Interviewer: The target is phosphoribosylglycinamide formyltransferase 1 from Silvanigrellales: MIVVLASGTGTNFEAIADAFPNKVKALICNIENAKVIAKAKQRNIPSYVVPHKNFISRNEHEIALLQSIKHLTDIKVIVLAGYMRVLTNIFFNEINKFSFPPLLINLHPAPLHLYKGAHAYEYAVDNKVTNWGLTVHEVIPELDSGKILNFISFPVFPFENTEQLKERVRPLEHQLLIKSIKKIISQENVTL

The starting design is a 90-residue minibinder: SSLFLDFFQKFREAEGLDEVNKRFGLLVDFMDFLGFEDVTEQLMAAYRAMEEALKTGDEAEVVENFKRTVLSILEANAEEILRAEEEDES

Here is the predicted structure of the unmutated complex.
């Protein structure tokens, strides 16, 4: 089973949902009117809208995120797919209370050893790199520091601006995420 | 349902330098994704040759020669690419 966390338009959610029919069991979203909610509804995937603004503390919000899926059994992976908030130790403490804690994964649009921040595509273009990469990694409390599960490199062409690069690489983001999820749910051990 | 065949066909249909460049990038990304390093190197060598030829050559003729070179490289490897894609999807 797959659960997706998202904040926005949900293009990665769509790709995951379409690639794994009947295996995406929930969307969790922290933004009330995010476009991803409608995409989940169109696919008959339950969506749990847990706006962070409704909670006094980050601790209470993160507990509520996981409470929304507590009834689901056999969750193997939780995918951060455009989720725009940094998760704290509370989230990880709560995930570890599951009988079989799911693997938490994220796609970072950079070679993780070279760049660990927001706006990675802008950084690549602004610095005129000729080669860049995508990293799928386990999420741990230290930002962008978990075990690398998959990586791929690709060229950056001199004619490309940031938006052109993002657009070209979006299918590659989807394929790398799908490949990573397949390995996790195929009953292979977590040594991906 | 084959991304390779879709990208291949869209590249074949591309007209003009800008569209050819855009669709070429998608092919390179997908070859990298499938792990076809030798194919990627051949594609990028063809791309660099096109860039050099554009400095002095007729753009339409240079772009058409580039397209033929890329399609030839992909066709020579198509069976193995399709097999790798099918294994990746299963």
């Amino acid at each position: 089973m797959i659960v997706v966390l998202a904040s926005g338009t949900g293009t990665n959610f769509e790709a995951i949902a379409d690639a794994f029919p009947n295996k995406v069991k929930a969307l969790i979203c922290n933004i009330e009117n995010a476009k991803v909610i409608a995409k989940a509804k169109q696919r008959n995937i339950p969506s749990y809208v847990v706006p962070h603004k409704n909670f006094i503390s980050r601790n209470e919000h993160e507990i509520a995120l996981l409470q929304s899926i507590k009834h689901l059994t056999d969750i193997k992976v939780i995918v951060l797919a455009g989720y725009m908030r940094v998760l704290t130790n509370i989230f990880f403490n709560e995930i570890n209370k599951f009988s079989f804690p799911p693997l938490l994964i994220n796609l970072h649009p950079a070679p993780l050893h070279l760049y660990k921040g927001a706006h990675a595509y802008e950084y690549a273009v602004d610095n005129k790199v000729t080669n860049w990469g995508l990293t799928v990694h386990e999420v741990i409390p230290e930002l962008d520091s978990g075990k690398i599960l998959n990586f791929i490199s690709f060229p950056v062409f001199p004619f490309e601006n940031t938006e052109q690069l993002k657009e070209r690489v979006r299918p590659l983001e989807h394929q790398l995420l799908i490949k990573s999820i397949k390995k996790i749910i195929s009953q292979e051990n977590v040594t991906l | 349902s084959s991304l390779f065949l879709d990208f291949f066909q869209k590249f074949r249909e591309a007209e003009g330098l800008d569209e050819v460049n855009k669709r070429f990038g998608l092919l390179v990304d997908f070859m990298d994704f499938l792990g076809f390093e030798d194919v990627t190197e051949q594609l990028m060598a063809a791309y660099r040759a096109m860039e050099e030829a554009l400095k002095t050559g007729d753009e339409a003729e240079v772009v058409e020669n580039f397209k033929r070179t890329v399609l030839s490289i992909l066709e020579a490897n198509a069976e193995e690419i399709l097999r790798a894609e099918e294994e990746d999807e299963s």

How does it sit?

Designer: Its second helix lies across a target strand and helix. Binder F33 nestles among target I152, L172, Q175, L176 and K179, and binder D29 pairs with target R168. Binder F24, M44 and Y47 gather around F157 in a target loop. All the target residues we discuss are numbered above 100, and the lower numbers are the binder's. Both structures and outcomes come from a prediction model, with nothing measured.

Interviewer: What does F24W do?

Designer: F24, in helix 2, rests against target F157. With tryptophan, predicted affinity decreases sharply. The model cannot place this mutant reliably, so it is only an inference that the larger ring crowds the loop. F24 stays.

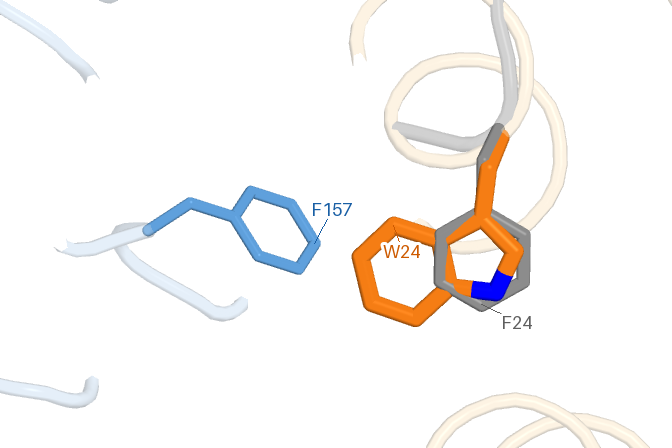
F24W laid onto the earlier design's pose beside target F157, with the old side chain gray, the new one orange and target residues blue. Only one of the repeated predictions is pictured each time, with dashes for its possible hydrogen bonds; the text goes by what most predictions agree on, which may be fewer bonds.

Interviewer: And L26V, in the same helix?

Designer: L26 leans on target R168. The mutant scores about level with the start. Valine only grazes R168, suggesting that close contact here adds little, and leucine is retained.

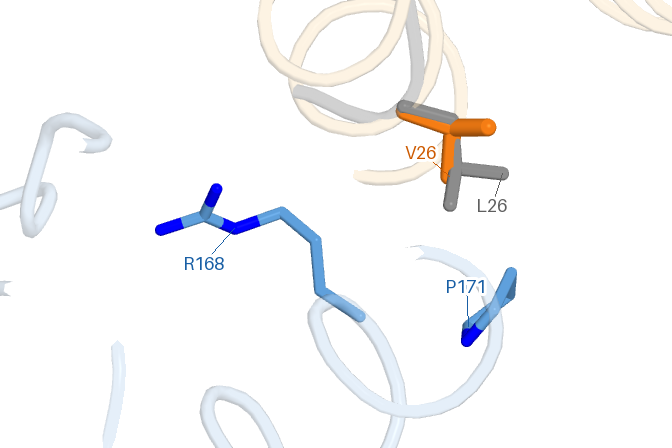
L26V with target R168 and P171.

Interviewer: What about D29N?

Designer: D29 forms a salt bridge with target R168 and touches L172. This mutant is far less likely to bind, by the model. The binder adopts another pose, where N29 meets T130 and P158 and hydrogen-bonds to the V156 backbone. The negative charge probably helps fix the original placement, and D29 remains.

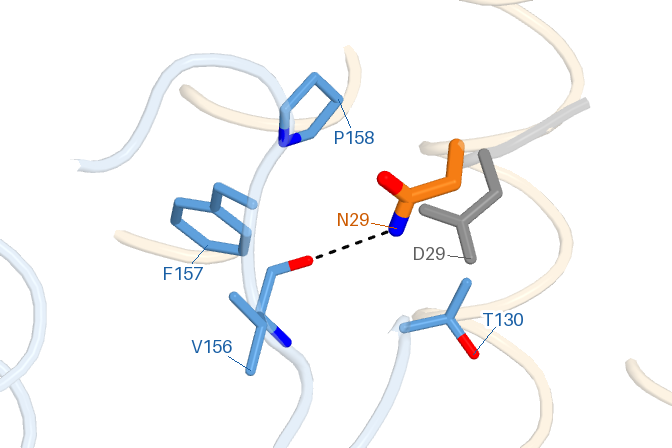
D29N with target T130, V156, F157 and P158, the old binder laid onto the new pose.

Interviewer: How does D88Y fare, in helix 4?

Designer: D88 makes a backbone hydrogen bond to target K182. The mutant scores far below the start and is set aside. Tyrosine lies against K179 and hydrogen-bonds to Q175, while L3 loses Q175 and E89 loses its bond to K182. Accommodating it may cost more than it gains.

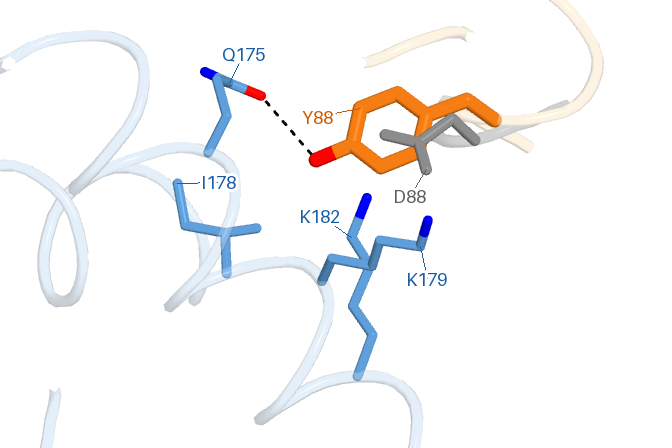
D88Y with target Q175, I178, K179 and K182.

Interviewer: And next door, E89N?

Designer: E89 also has a backbone hydrogen bond to target K182. Predicted affinity increases, making this the running best. N89 hardly reaches K182, so the contacts don't explain the gain.

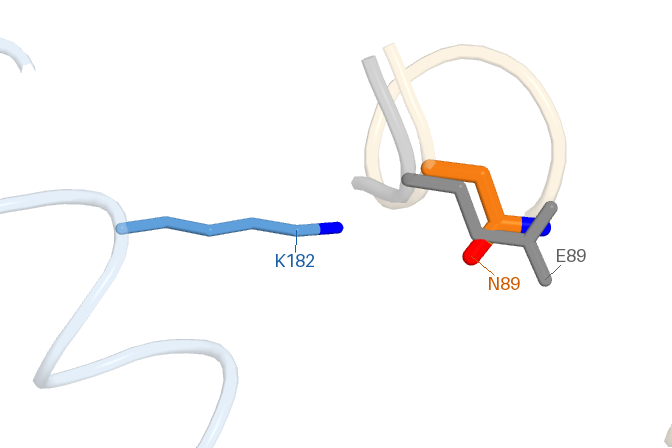
E89N with target K182.

Interviewer: What happens with Y47M?

Designer: In the running best, Y47 extends from helix 3 to target F157 and F159. The swap brings a large decrease in predicted affinity and is dropped. Methionine still touches both rings, leaving the cause unclear.

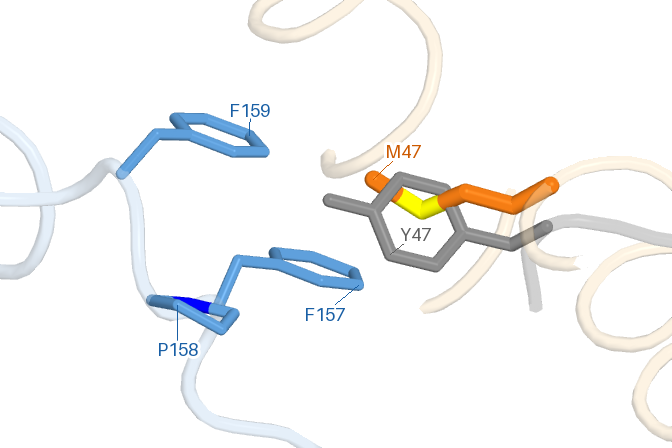
Y47M with target F157, P158 and F159.

Interviewer: How about K22F, in helix 2?

Designer: K22 forms a salt bridge with target E167. The mutant scores above the running best and replaces it. Phenylalanine lies along E167 and R168, and covering their carbon stems may be worth more than lysine's charge pair.

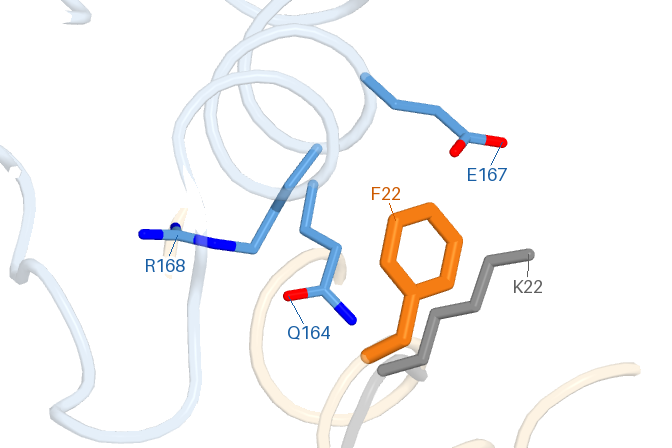
K22F with target Q164, E167 and R168.

Interviewer: What does D88F do?

Designer: D88 still has its backbone bond to target K182. Binding becomes more likely, by the model, and the swap is carried forward. F88 keeps that bond and adds contact with I178 and K179. It may suit this surface because it lacks tyrosine's hydroxyl, though tyrosine was tried before E89N and K22F, which muddies the comparison.

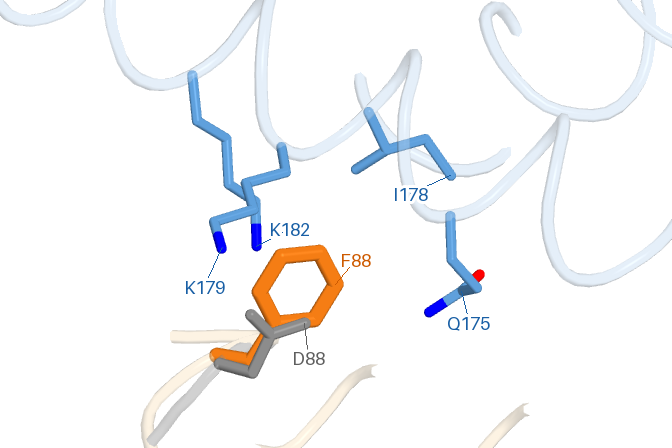
D88F with target Q175, I178, K179 and K182.

Interviewer: And D32I?

Designer: D32, in helix 2, just brushes I152 and S153 on the target strand. Predicted affinity increases, and I32 joins the running best. It fits against I152 and F154, while M44 gains contact with P155. A branched hydrocarbon probably suits this nonpolar patch better than a charge does.

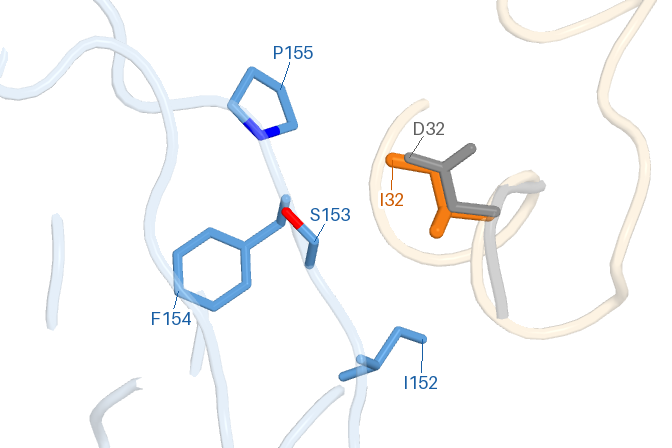
D32I with target I152, S153, F154 and P155.

Interviewer: What comes of L26D?

Designer: L26 now touches target R168 and P171. The mutant scores below the running best, so leucine stays. Aspartate loses P171 and only skims R168, with no salt bridge. Its charge may be giving up water without gaining a partner.

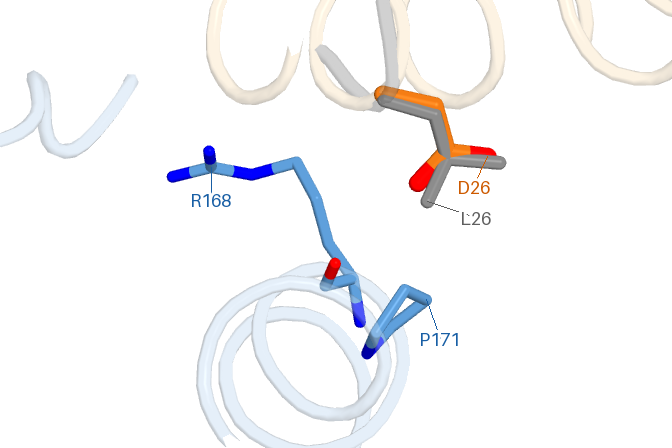
L26D with target R168 and P171.

Interviewer: And L26Y?

Designer: It replaces the same leucine against target R168 and P171. Predicted affinity is essentially unchanged, and the swap isn't kept. Tyrosine holds both contacts, F22 shifts from R168 to Q164, and D29 settles against R168. The site seems to accept a ring without rewarding it.

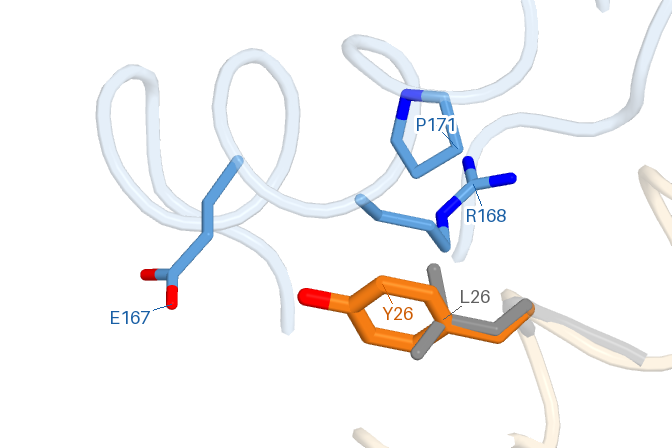
L26Y with target E167, R168 and P171.

Interviewer: How does F33D turn out?

Designer: F33 now sits among target I152, L172, Q175 and K179. The mutant scores far below the running best and is discarded. Aspartate touches L172 and Q175 and makes a salt bridge and a backbone hydrogen bond with K179, but loses I152. L3 also leaves Q175, and F7 and L26 leave P171. Polar bonds apparently cannot replace the ring's nonpolar bulk.

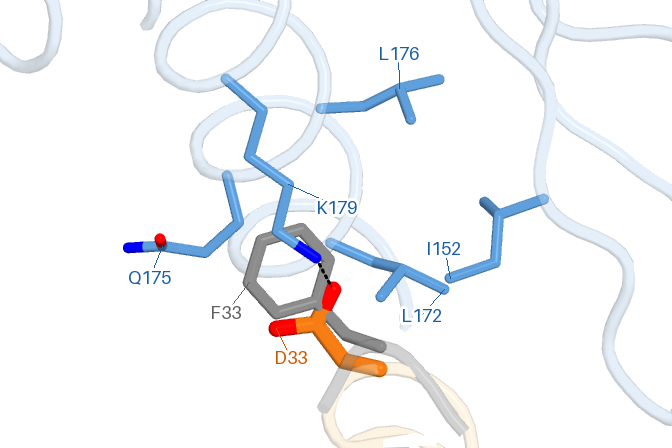
F33D with target I152, L172, Q175, L176 and K179.

Interviewer: What about V28T?

Designer: V28, in helix 2, rests on target P155. The model finds binding about as likely as before, and valine stays. Threonine makes only faint contact with the proline, but its similar shape may be enough.

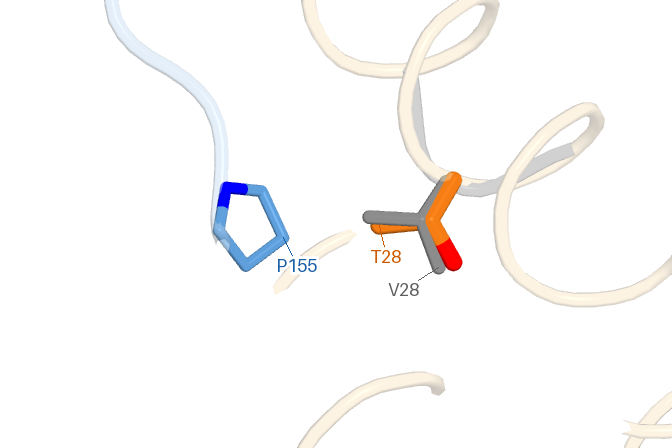
V28T with target P155.

Interviewer: And F22R?

Designer: F22 lies along target E167 and R168. The mutant roughly ties with the running best, which keeps F22. Arginine lightly touches F159, Q164 and R168. A ring is evidently optional, and perhaps arginine's flat end offers something lysine lacks.

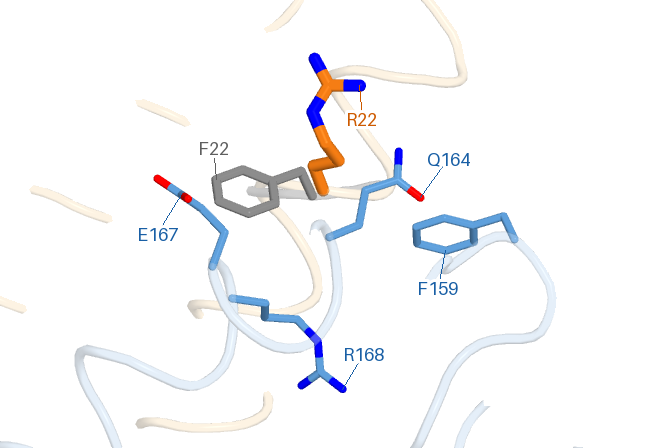
F22R with target F159, Q164, E167 and R168.

Interviewer: What does F33T do?

Designer: It removes the ring between target I152, L172, Q175 and K179. Predicted affinity decreases steeply, so F33 remains. Threonine retains only Q175. Although D29 gains contact with R168 and F88 with Q175, L3 loses Q175, F7 loses P171 and F22 loses E167. As with aspartate, a small polar residue probably leaves the site underfilled.

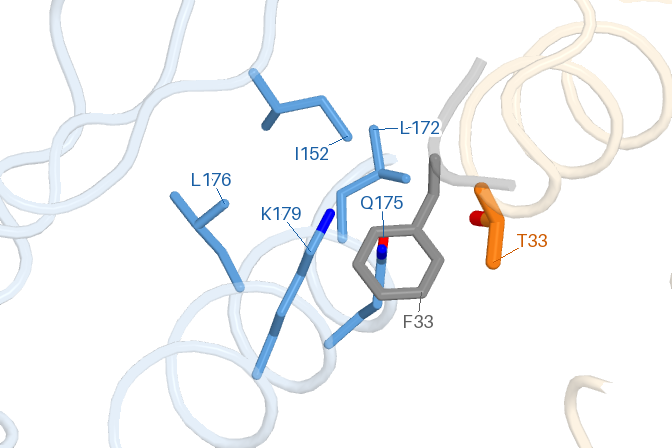
F33T with target I152, L172, Q175, L176 and K179.

Interviewer: How about I32Y?

Designer: I32 fits against target I152 and F154. This mutant is less likely to bind, by the model, and isn't kept. Tyrosine meets P155 instead, and M44 loses its contact there. The ring may be too large for isoleucine's spot.

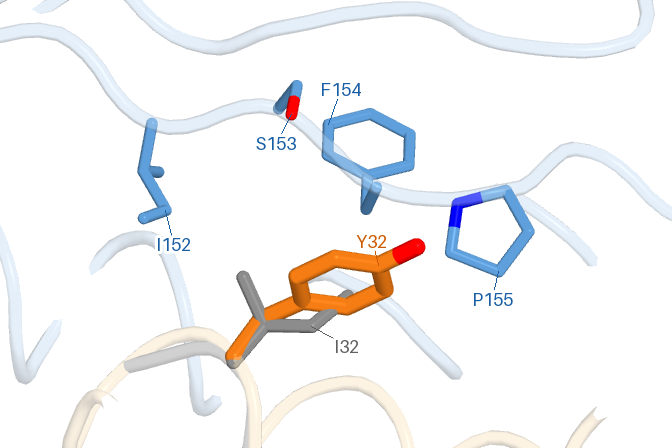
I32Y with target I152, S153, F154 and P155.

Interviewer: And Y47M on the present running best?

Designer: Y47 still touches target F157 and F159. Predicted affinity holds about steady, and tyrosine stays. Methionine retains only F159. The same swap was very costly earlier, so K22F, D88F and D32I may together make the interface more tolerant, though the local contacts don't explain the difference.

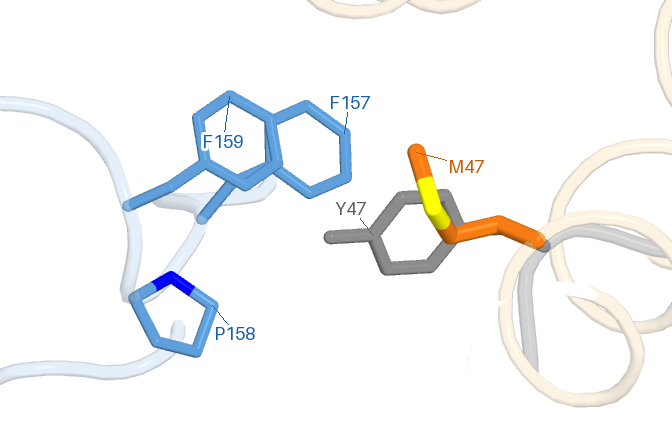
Y47M with target F157, P158 and F159.

Interviewer: Which design is best overall?

Designer: The one carrying K22F, D32I, D88F and E89N. It scores far above the start, with a confidently predicted interface. Its sequence is: SSLFLDFFQKFREAEGLDEVNFRFGLLVDFMIFLGFEDVTEQLMAAYRAMEEALKTGDEAEVVENFKRTVLSILEANAEEILRAEEEFNS

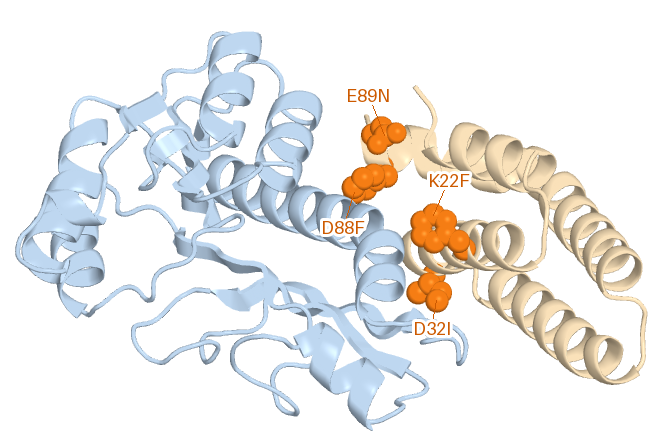
The final complex, with the target pale blue, the binder pale orange and side chains that differ from the start as orange spheres.

Interviewer: So what does this target want from a binder?

Designer: The predictions favor a largely nonpolar face on helix 2, with one well-placed charge, D29, opposite target R168. They favor phenylalanine at 33, between target I152 and L172, and at 24, against F157. Isoleucine suits 32, beside I152 and F154, and phenylalanine suits 88, beside I178 and K179. Tyrosine is the safer choice at 47, and asparagine helps at 89 for unclear reasons.

There is latitude at 22 for phenylalanine or arginine, at 26 for leucine, valine or tyrosine, and at 28 for valine or threonine. The predictions argue against small polar residues at 33, asparagine at 29, aspartate at 26 or 32, tryptophan at 24, and tyrosine at 32 or 88.